Client: How can one nanobody suit a site where acidic side chains lie beside a hydrophobic patch? The target is a stress responsive alpha/beta barrel protein from Sphingobacteriaceae, possibly one domain of it.

Target sequence: MNKELLHSVLFWLDPALPAEEVENFKGFFEELEKIPTVKKLQFGRAASTGERAVVDNSFTYSMVATFASLEDHDSYQEDDLHHRAIEKYSKYWTKVVVHDMLVI

Starting nanobody: QVQLQESGGGLVQAGGSLRLSCAASGRTRSIDETAWFRQTPGKEREFVAAIDWHYGMALYADSVKGRLTISRGNAKNTVSLQMNVLKPDDTAVYYCAALLYKGGVYWTYWGQGTQVTVSS

Computed backbone of the complex, before any changes:
């Protein structure tokens, strides 16, 4: 039985970007959610949940994509839409962190 | 199904610079990471630097930080290693490697290597 995969990505955008360009960055996620193997994709800005030692809300945007399997995640990574979205938006970020979780 | 070709090696005096290039062909869209390793005779290969193909994030061995820069080239499917302030200890065969994570398994493809010699 295939386990679902949650693909979590944190993006730090270039601090020199104007606010308009930071807002335009959501277009990246809007392109990614069109990829056929994406079961669900949610994205947003860092929340104001508090400044505690275990909380890192320093990122600009976060996304979580759900895949039905590792194979579907691999297919997403190789999709033309993924490559084109990366090419168009890669100039926006200065740091990226990925956490991949197999759902148990 | 991935083939790699290194270029840019040669002889340089200490304090000089070289730019290595790694050109990939075949199923290059599957590459997750391209890395550089180096090896001197009688020793194991040593990690030098790597770059993620998806987001462009770079990682460096502590021994080369500040002197070497890995980047994606403007030409399709190339990765460059800019080597500055070279020392005799940097003398080695430099190999590029493509790392693919597919189907729960890591696959590694190696180039044939390019010699870098740094003279005193």
């Amino acid at each position: 039985m295939n386990k679902e995969l949650l693909h979590s990505v944190l993006f730090w955008l270039d601090p020199a970007l104007p606010a308009e360009e930071v807002e335009n960055f959501k277009g990246f996620f809007e392109e990614l959610e069109k990829i056929p193997t994406v079961k669900k994709l949610q994205f947003g800005r860092a929340a104001s949940t508090g400044e505690r030692a275990v909380v890192d809300n320093s990122f600009t945007y976060s996304m979580v994509a759900t895949f039905a399997s590792l194979e579907d995640h691999d297919s997403y990574q190789e999709d033309d839409l993924h490559h084109r979205a990366i090419e168009k938006y890669s100039k926006y970020w200065t740091k990226v962190v990925v956490h991949d979780m197999l759902v148990i | 199904q991935v083939q790699l070709q290194e270029s840019g090696g040669g002889l340089v005096q200490a304090g000089g610079s070289l730019r290595l290039s790694c050109a990939a062909s075949g199923r290059t869209r599957s590459i997750d990471e391209t890395a550089w390793f180096r090896q001197t005779p009688g020793k194991e290969r040593e990690f030098v630097a790597a770059i993620d193909w998806h987001y462009g994030m770079a990682l460096y061995a502590d021994s080369v930080k500040g002197r070497l820069t890995i980047s994606r080239g403007n030409a399709k499917n190339t990765v460059s290693l800019q080597m500055n302030v070279l020392k005799p200890d940097d003398t080695a065969v430099y190999y590029c490697a493509a790392l693919l994570y597919k189907g729960g398994v890591y696959w590694t493809y190696w180039g044939q290597g390019t010699q870098v010699t740094v003279s005193s």

Consultant: Charged groups need partners or water, whereas hydrophobic ones favor burial. Initially, binder Arg29 in CDR1 pairs with target Asp80, binder Lys102 in CDR3 pairs with target Glu78, and CDR2 covers the patch. Numbering is sequential along each chain. All structures and binding effects here come from computation, not measurement. Each trial is compared with the template, the best design so far.

Client: What do the replacements T34I and K102R do in the first trial?

Consultant: Predicted affinity rises, and both enter the template. Binder Arg102 keeps the salt bridge to target Glu78 and adds packing against it and Asp74. Position 34 makes no lasting contact either way, so arginine's broad charged group is the likelier cause, though the pair is not separated.

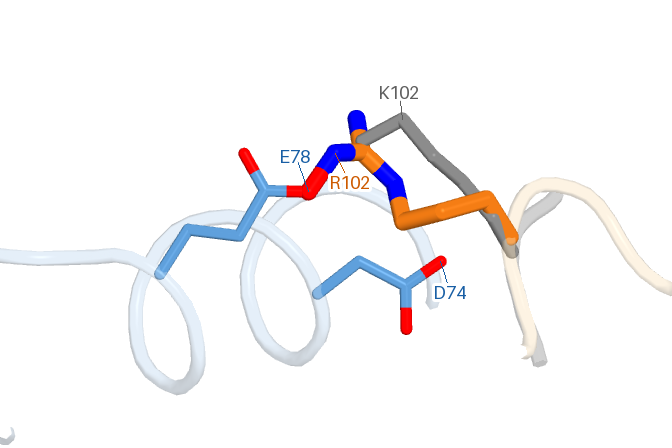
K102R is shown with the old side chain gray, the new one orange, and target Asp74 and Glu78 blue. Only one of the repeated predictions is pictured each time, with dashes for its possible hydrogen bonds; the text follows the consensus of the predictions, so the two can differ.

Client: And M57D with Y101I?

Consultant: This pair is predicted to bind far worse and is dropped. Binder Met57 lies against target Thr94, Lys95 and Val96, while binder Tyr101 only grazes target Asp74. The variant has no reliable pose. A short, charged aspartate may suit that strand poorly, but either replacement could be responsible.

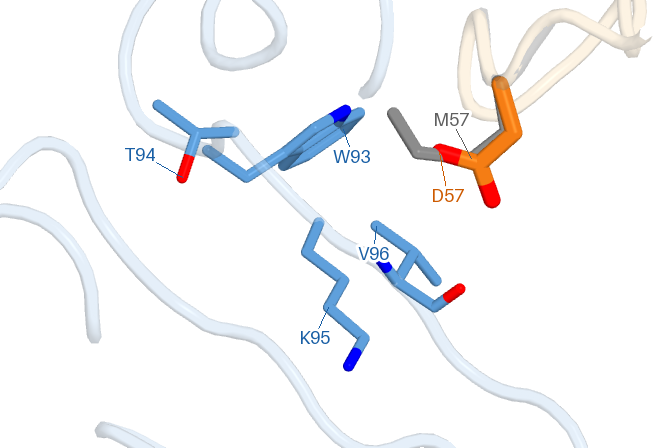
M57D is overlaid on the template's pose beside target Thr94, Lys95 and Val96.

Client: What about R29K?

Consultant: Predicted affinity is about unchanged, so Arg29 stays. Lysine preserves the salt bridge to target Asp80 and the packing against His83, trading contact with Glu78 for a backbone hydrogen bond to His83. The two cations seem interchangeable here.

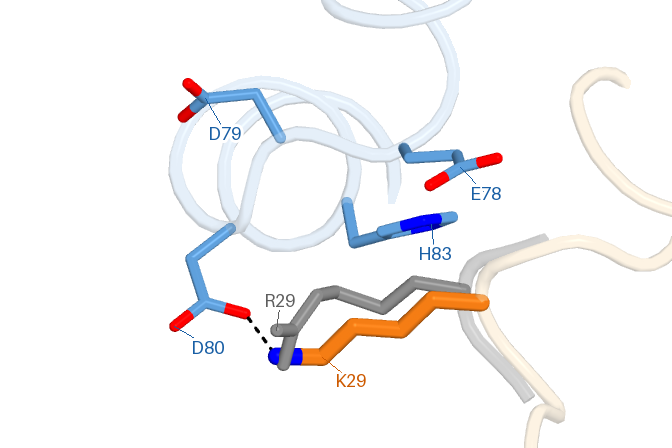
R29K appears with target Glu78, Asp80 and His83.

Client: How does Y55V fare?

Consultant: It ranks far worse, and Tyr55 stays. That tyrosine nestles among target Phe11, Ile86, Trp93, Val96 and Val98, with a backbone hydrogen bond to Trp93. The variant cannot be placed with confidence; valine is probably too small to fill the patch.

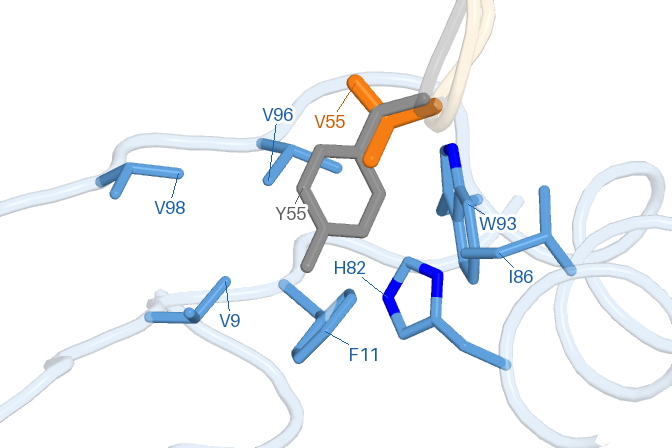
Y55V is shown among target Phe11, Ile86, Trp93, Val96 and Val98.

Client: And G103K?

Consultant: The predicted effect is neutral, and the template keeps Gly103. Glycine and lysine both merely brush target Asp74, so the added charge apparently finds no partner.

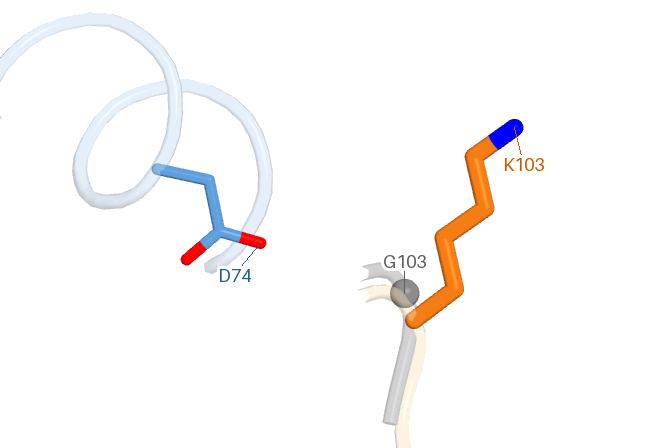
G103K is drawn beside target Asp74.

Client: What happens with D32N and Y55R?

Consultant: Predicted affinity falls sharply, and neither is kept. Binder Asp32 hardly reaches target Q77's side of the site, whereas binder Tyr55 is deeply engaged. No dependable pose emerges. Putting a charge into the hydrophobic patch is the likelier problem, although this trial does not isolate it.

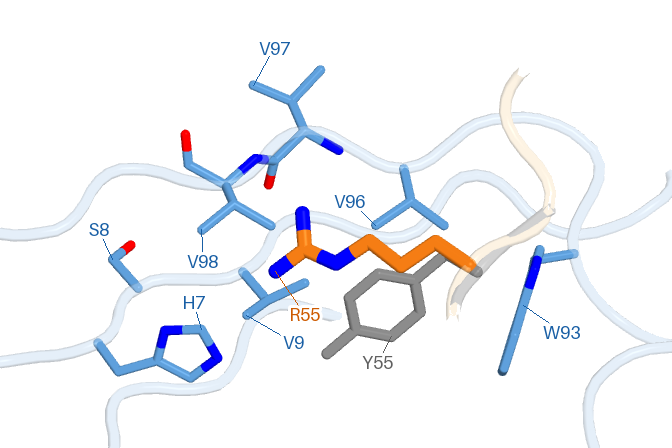
Y55R is overlaid on the template's pose near target Val9, Trp93, Val96 and Val98.

Client: What of Y55I with M57V?

Consultant: They are predicted to weaken binding greatly, so the template stands. The pose is uncertain. Both replacements are hydrophobic, but these short, branched side chains may lack the reach that tyrosine and methionine have across the target's strands.

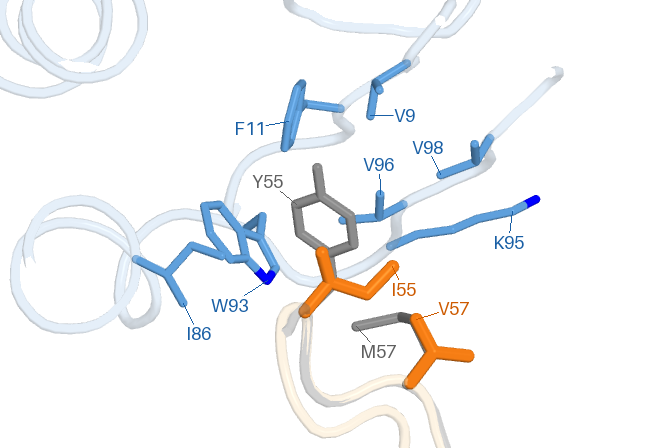
Y55I and M57V are overlaid on the template's pose near target Phe11, Trp93, Lys95 and Val96.

Client: And R29H with Y55V?

Consultant: The design ranks far worse and is set aside. It gives up the arginine that pairs with target Asp80 and the ring that fills the patch, and has no trustworthy pose. Y55V alone already causes a large predicted loss, so this says little about binder His29.

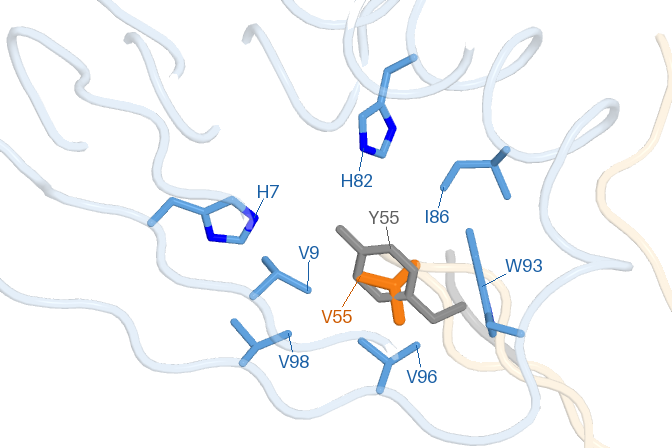
Y55V appears with target Val9, Ile86, Trp93 and Val96.

Client: What does H54L do?

Consultant: It is predicted to strengthen binding and joins the template. Binder His54 rests against target Gln77 and His82; leucine instead meets His83 and Ile86 of the target. Nonpolar packing on this helix plausibly outweighs the contact that binder Tyr55 loses with target Val98.

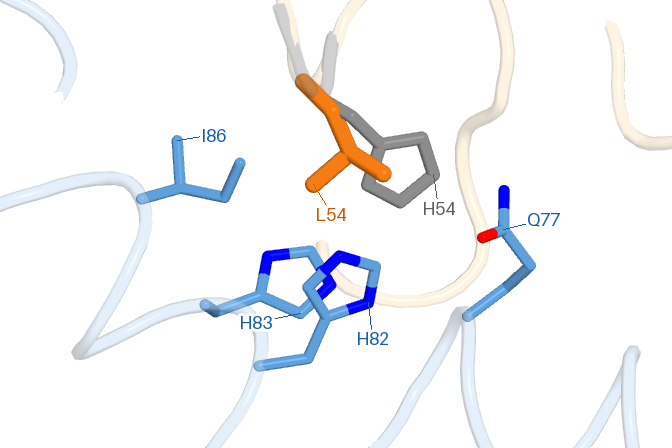
H54L is shown with target Gln77, His82, His83 and Ile86.

Client: How about R29N and W107T?

Consultant: The predicted effect is positive, and both are carried forward. Binder Asn29 exchanges the salt bridge to target Asp80 for a hydrogen bond, keeps the bond to Glu78's backbone, and gains a backbone hydrogen bond to His83. Binder position 107 has no persistent contact before or after. Asparagine's compact amide may fit well, but the credit cannot be divided.

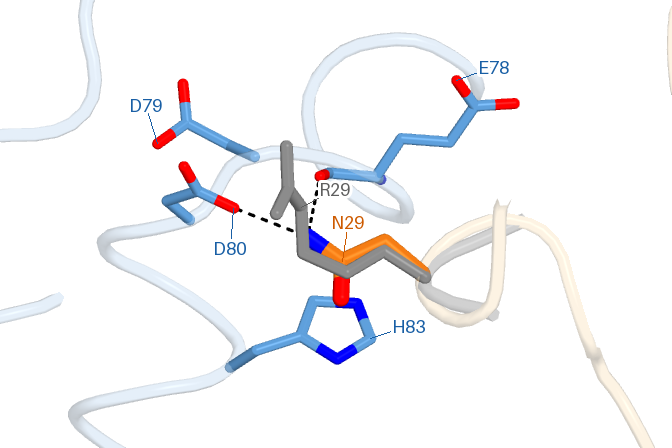
R29N is drawn with target Glu78, Asp80 and His83.

Client: And S30V?

Consultant: It ranks about level, so Ser30 remains. Serine's hydrogen bond to target Glu78 gives way to valine packing against the same residue, apparently an even trade.

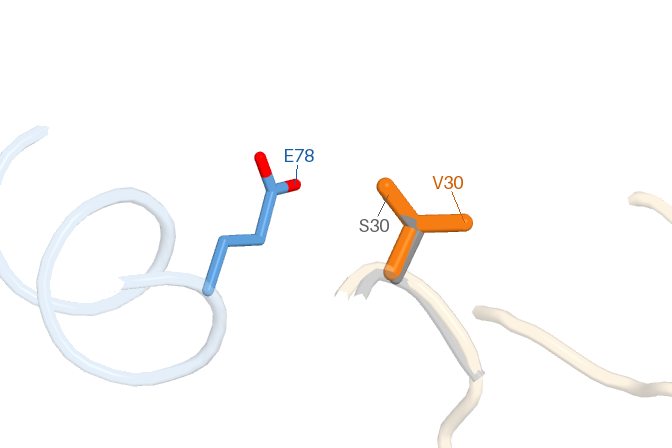
S30V appears beside target Glu78.

Client: What comes of R102L?

Consultant: Predicted affinity falls steeply, and Arg102 stays. Arginine packs against target Asp74 and Glu78 and forms a salt bridge with the latter, while leucine only skims Glu78. A nonpolar side chain presumably offers these carboxylates little.

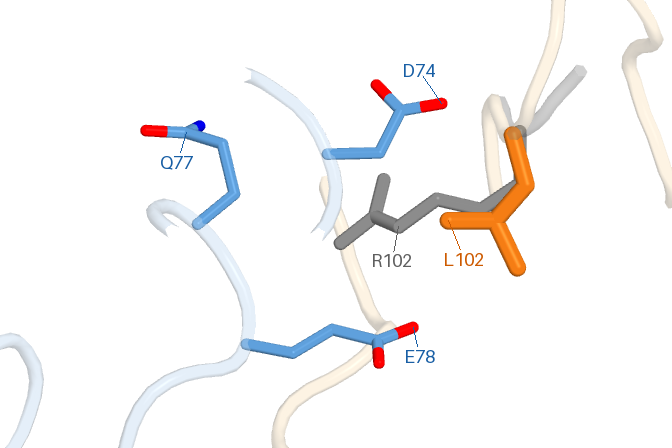
R102L is shown with target Asp74, Gln77 and Glu78.

Client: And M57Y?

Consultant: This variant is predicted to bind worse and is not kept. Methionine's packing against target Thr94 and Lys95 disappears, and the new tyrosine finds no stable contact. Binder Tyr55 also loses its backbone hydrogen bond to target Trp93, suggesting that the bulky ring disturbs the loop's fit.

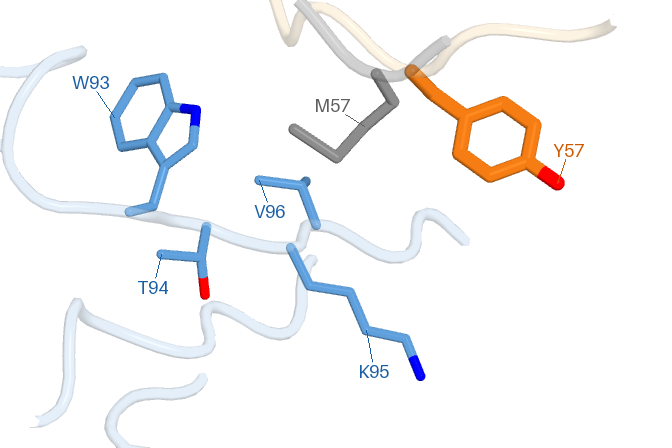
M57Y is drawn beside target Trp93, Thr94, Lys95 and Val96.

Client: What does L100R change?

Consultant: The design ranks better and becomes the template. Binder Leu100 has no sustained contact, whereas arginine forms a salt bridge with target Glu78. Unlike the lysine tried at binder position 103, this cation reaches a partner, which probably explains the gain.

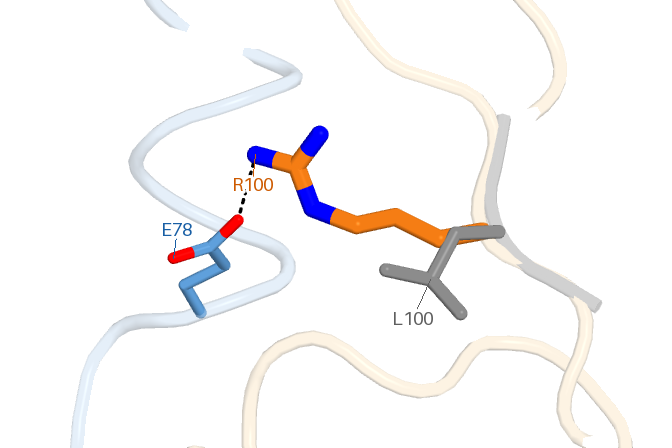
L100R appears with target Glu78.

Client: How does R102N compare?

Consultant: Its predicted effect is negative, so arginine is retained. Binder Asn102 still touches target Asp74, but a hydrogen bond takes the place of the salt bridge to Glu78. A neutral amide seems only a partial substitute for the charge.

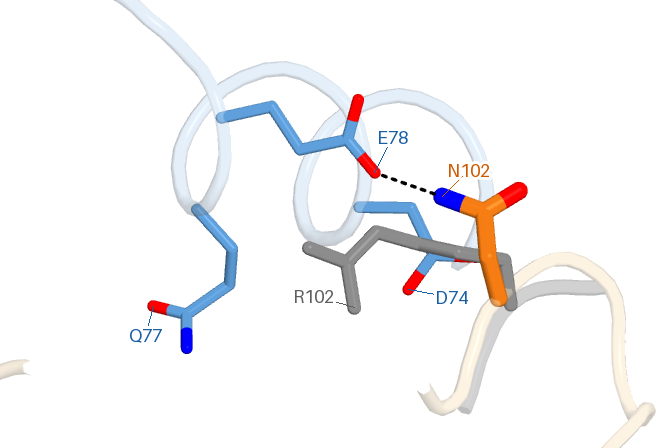
R102N is shown near target Asp74, Gln77 and Glu78.

Client: What about the reversal, L54H?

Consultant: It is predicted to weaken binding greatly, and Leu54 stays. Histidine keeps contact with target Ile86 but leaves His83 for Gln77 and His82. Elsewhere, binder Asn29 and Gly103 lose hydrogen bonds to target His83 and Asp74, respectively, and binder Tyr55 parts from target Ile86. Leucine may therefore help seat the whole interface.

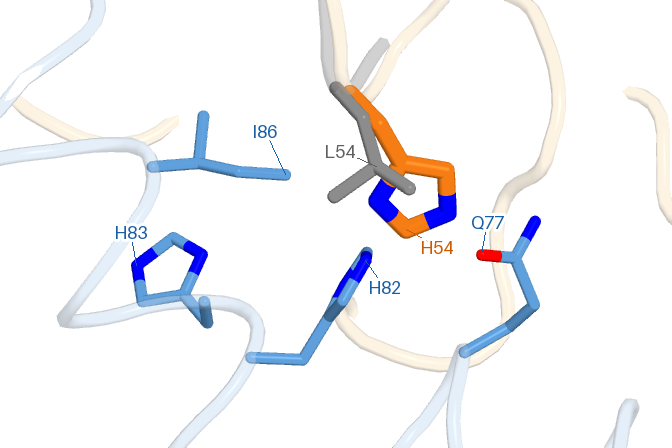
L54H is drawn with target Gln77, His82, His83 and Ile86.

Client: And N29D?

Consultant: Predicted affinity falls a long way, so Asn29 remains. Its hydrogen bonds to target Glu78 and His83 vanish, leaving aspartate in faint contact with Gln77 and Glu78. Binder Leu54 also loses target His83 and Ile86. Since the side chain's shape hardly changes, repulsion from the nearby acids is a likely cause.

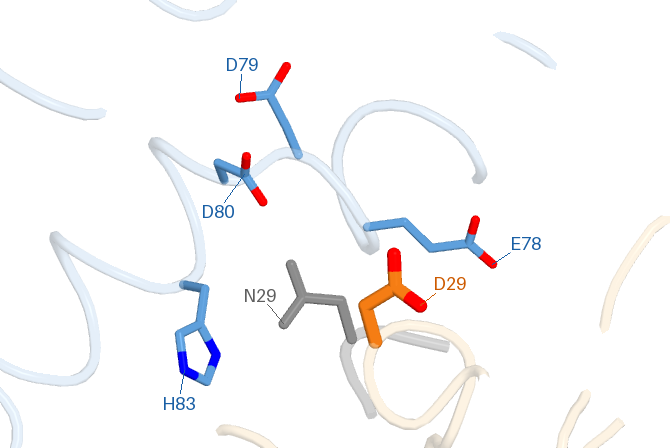
N29D appears with target Glu78, Asp79, Asp80 and His83.

Client: What do S30I and M57Q give?

Consultant: Together they rank worse, and neither is adopted. Binder Ile30 lies against target Glu78, as serine does in the template. Binder Gln57 keeps contact with target Lys95 and hydrogen-bonds to Val96's backbone, but lacks methionine's packing against Thr94 and Val96. That loss may explain the result, though S30I could contribute.

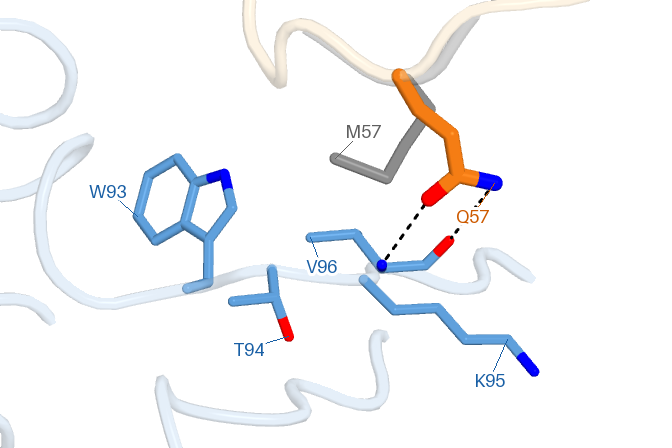
M57Q is shown beside target Thr94, Lys95 and Val96.

Client: Which design is best overall?

Consultant: The template carrying R29N, T34I, H54L, L100R, K102R and W107T. It is predicted to bind far better than the start, and its interface is modelled with confidence.

Final nanobody: QVQLQESGGGLVQAGGSLRLSCAASGRTNSIDEIAWFRQTPGKEREFVAAIDWLYGMALYADSVKGRLTISRGNAKNTVSLQMNVLKPDDTAVYYCAALRYRGGVYTTYWGQGTQVTVSS

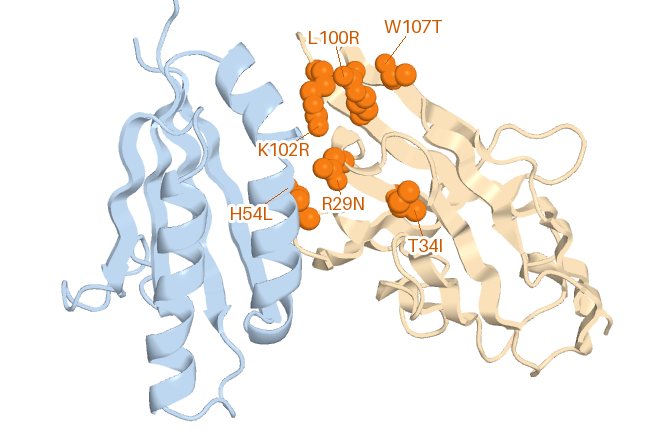
The final complex shows the target in pale blue, the binder in pale orange, and side chains that differ from the start as orange spheres.

Client: So what does this target want from a binder?

Consultant: The predictions favor well-fitted hydrophobic side chains in CDR2: the large ring of Tyr55 in the patch around target Trp93, Leu54 against target His83 and Ile86, and flexible Met57 along the strand. They favor long cations facing target Glu78, supplied by binder Arg100 and Arg102; binder Arg27 also pairs with it, though no trial tests that position. Binder position 29 suits a hydrogen-bond donor, either asparagine or a cation, while positions 30 and 103 tolerate the single replacements tried.

The predictions disfavor removing the ring at binder position 55, putting histidine at 54, removing the charge at 102, or placing an acid at 29. At 57, tyrosine ranks worse, and aspartate, valine and glutamine are suspect, although those are tried only alongside other replacements.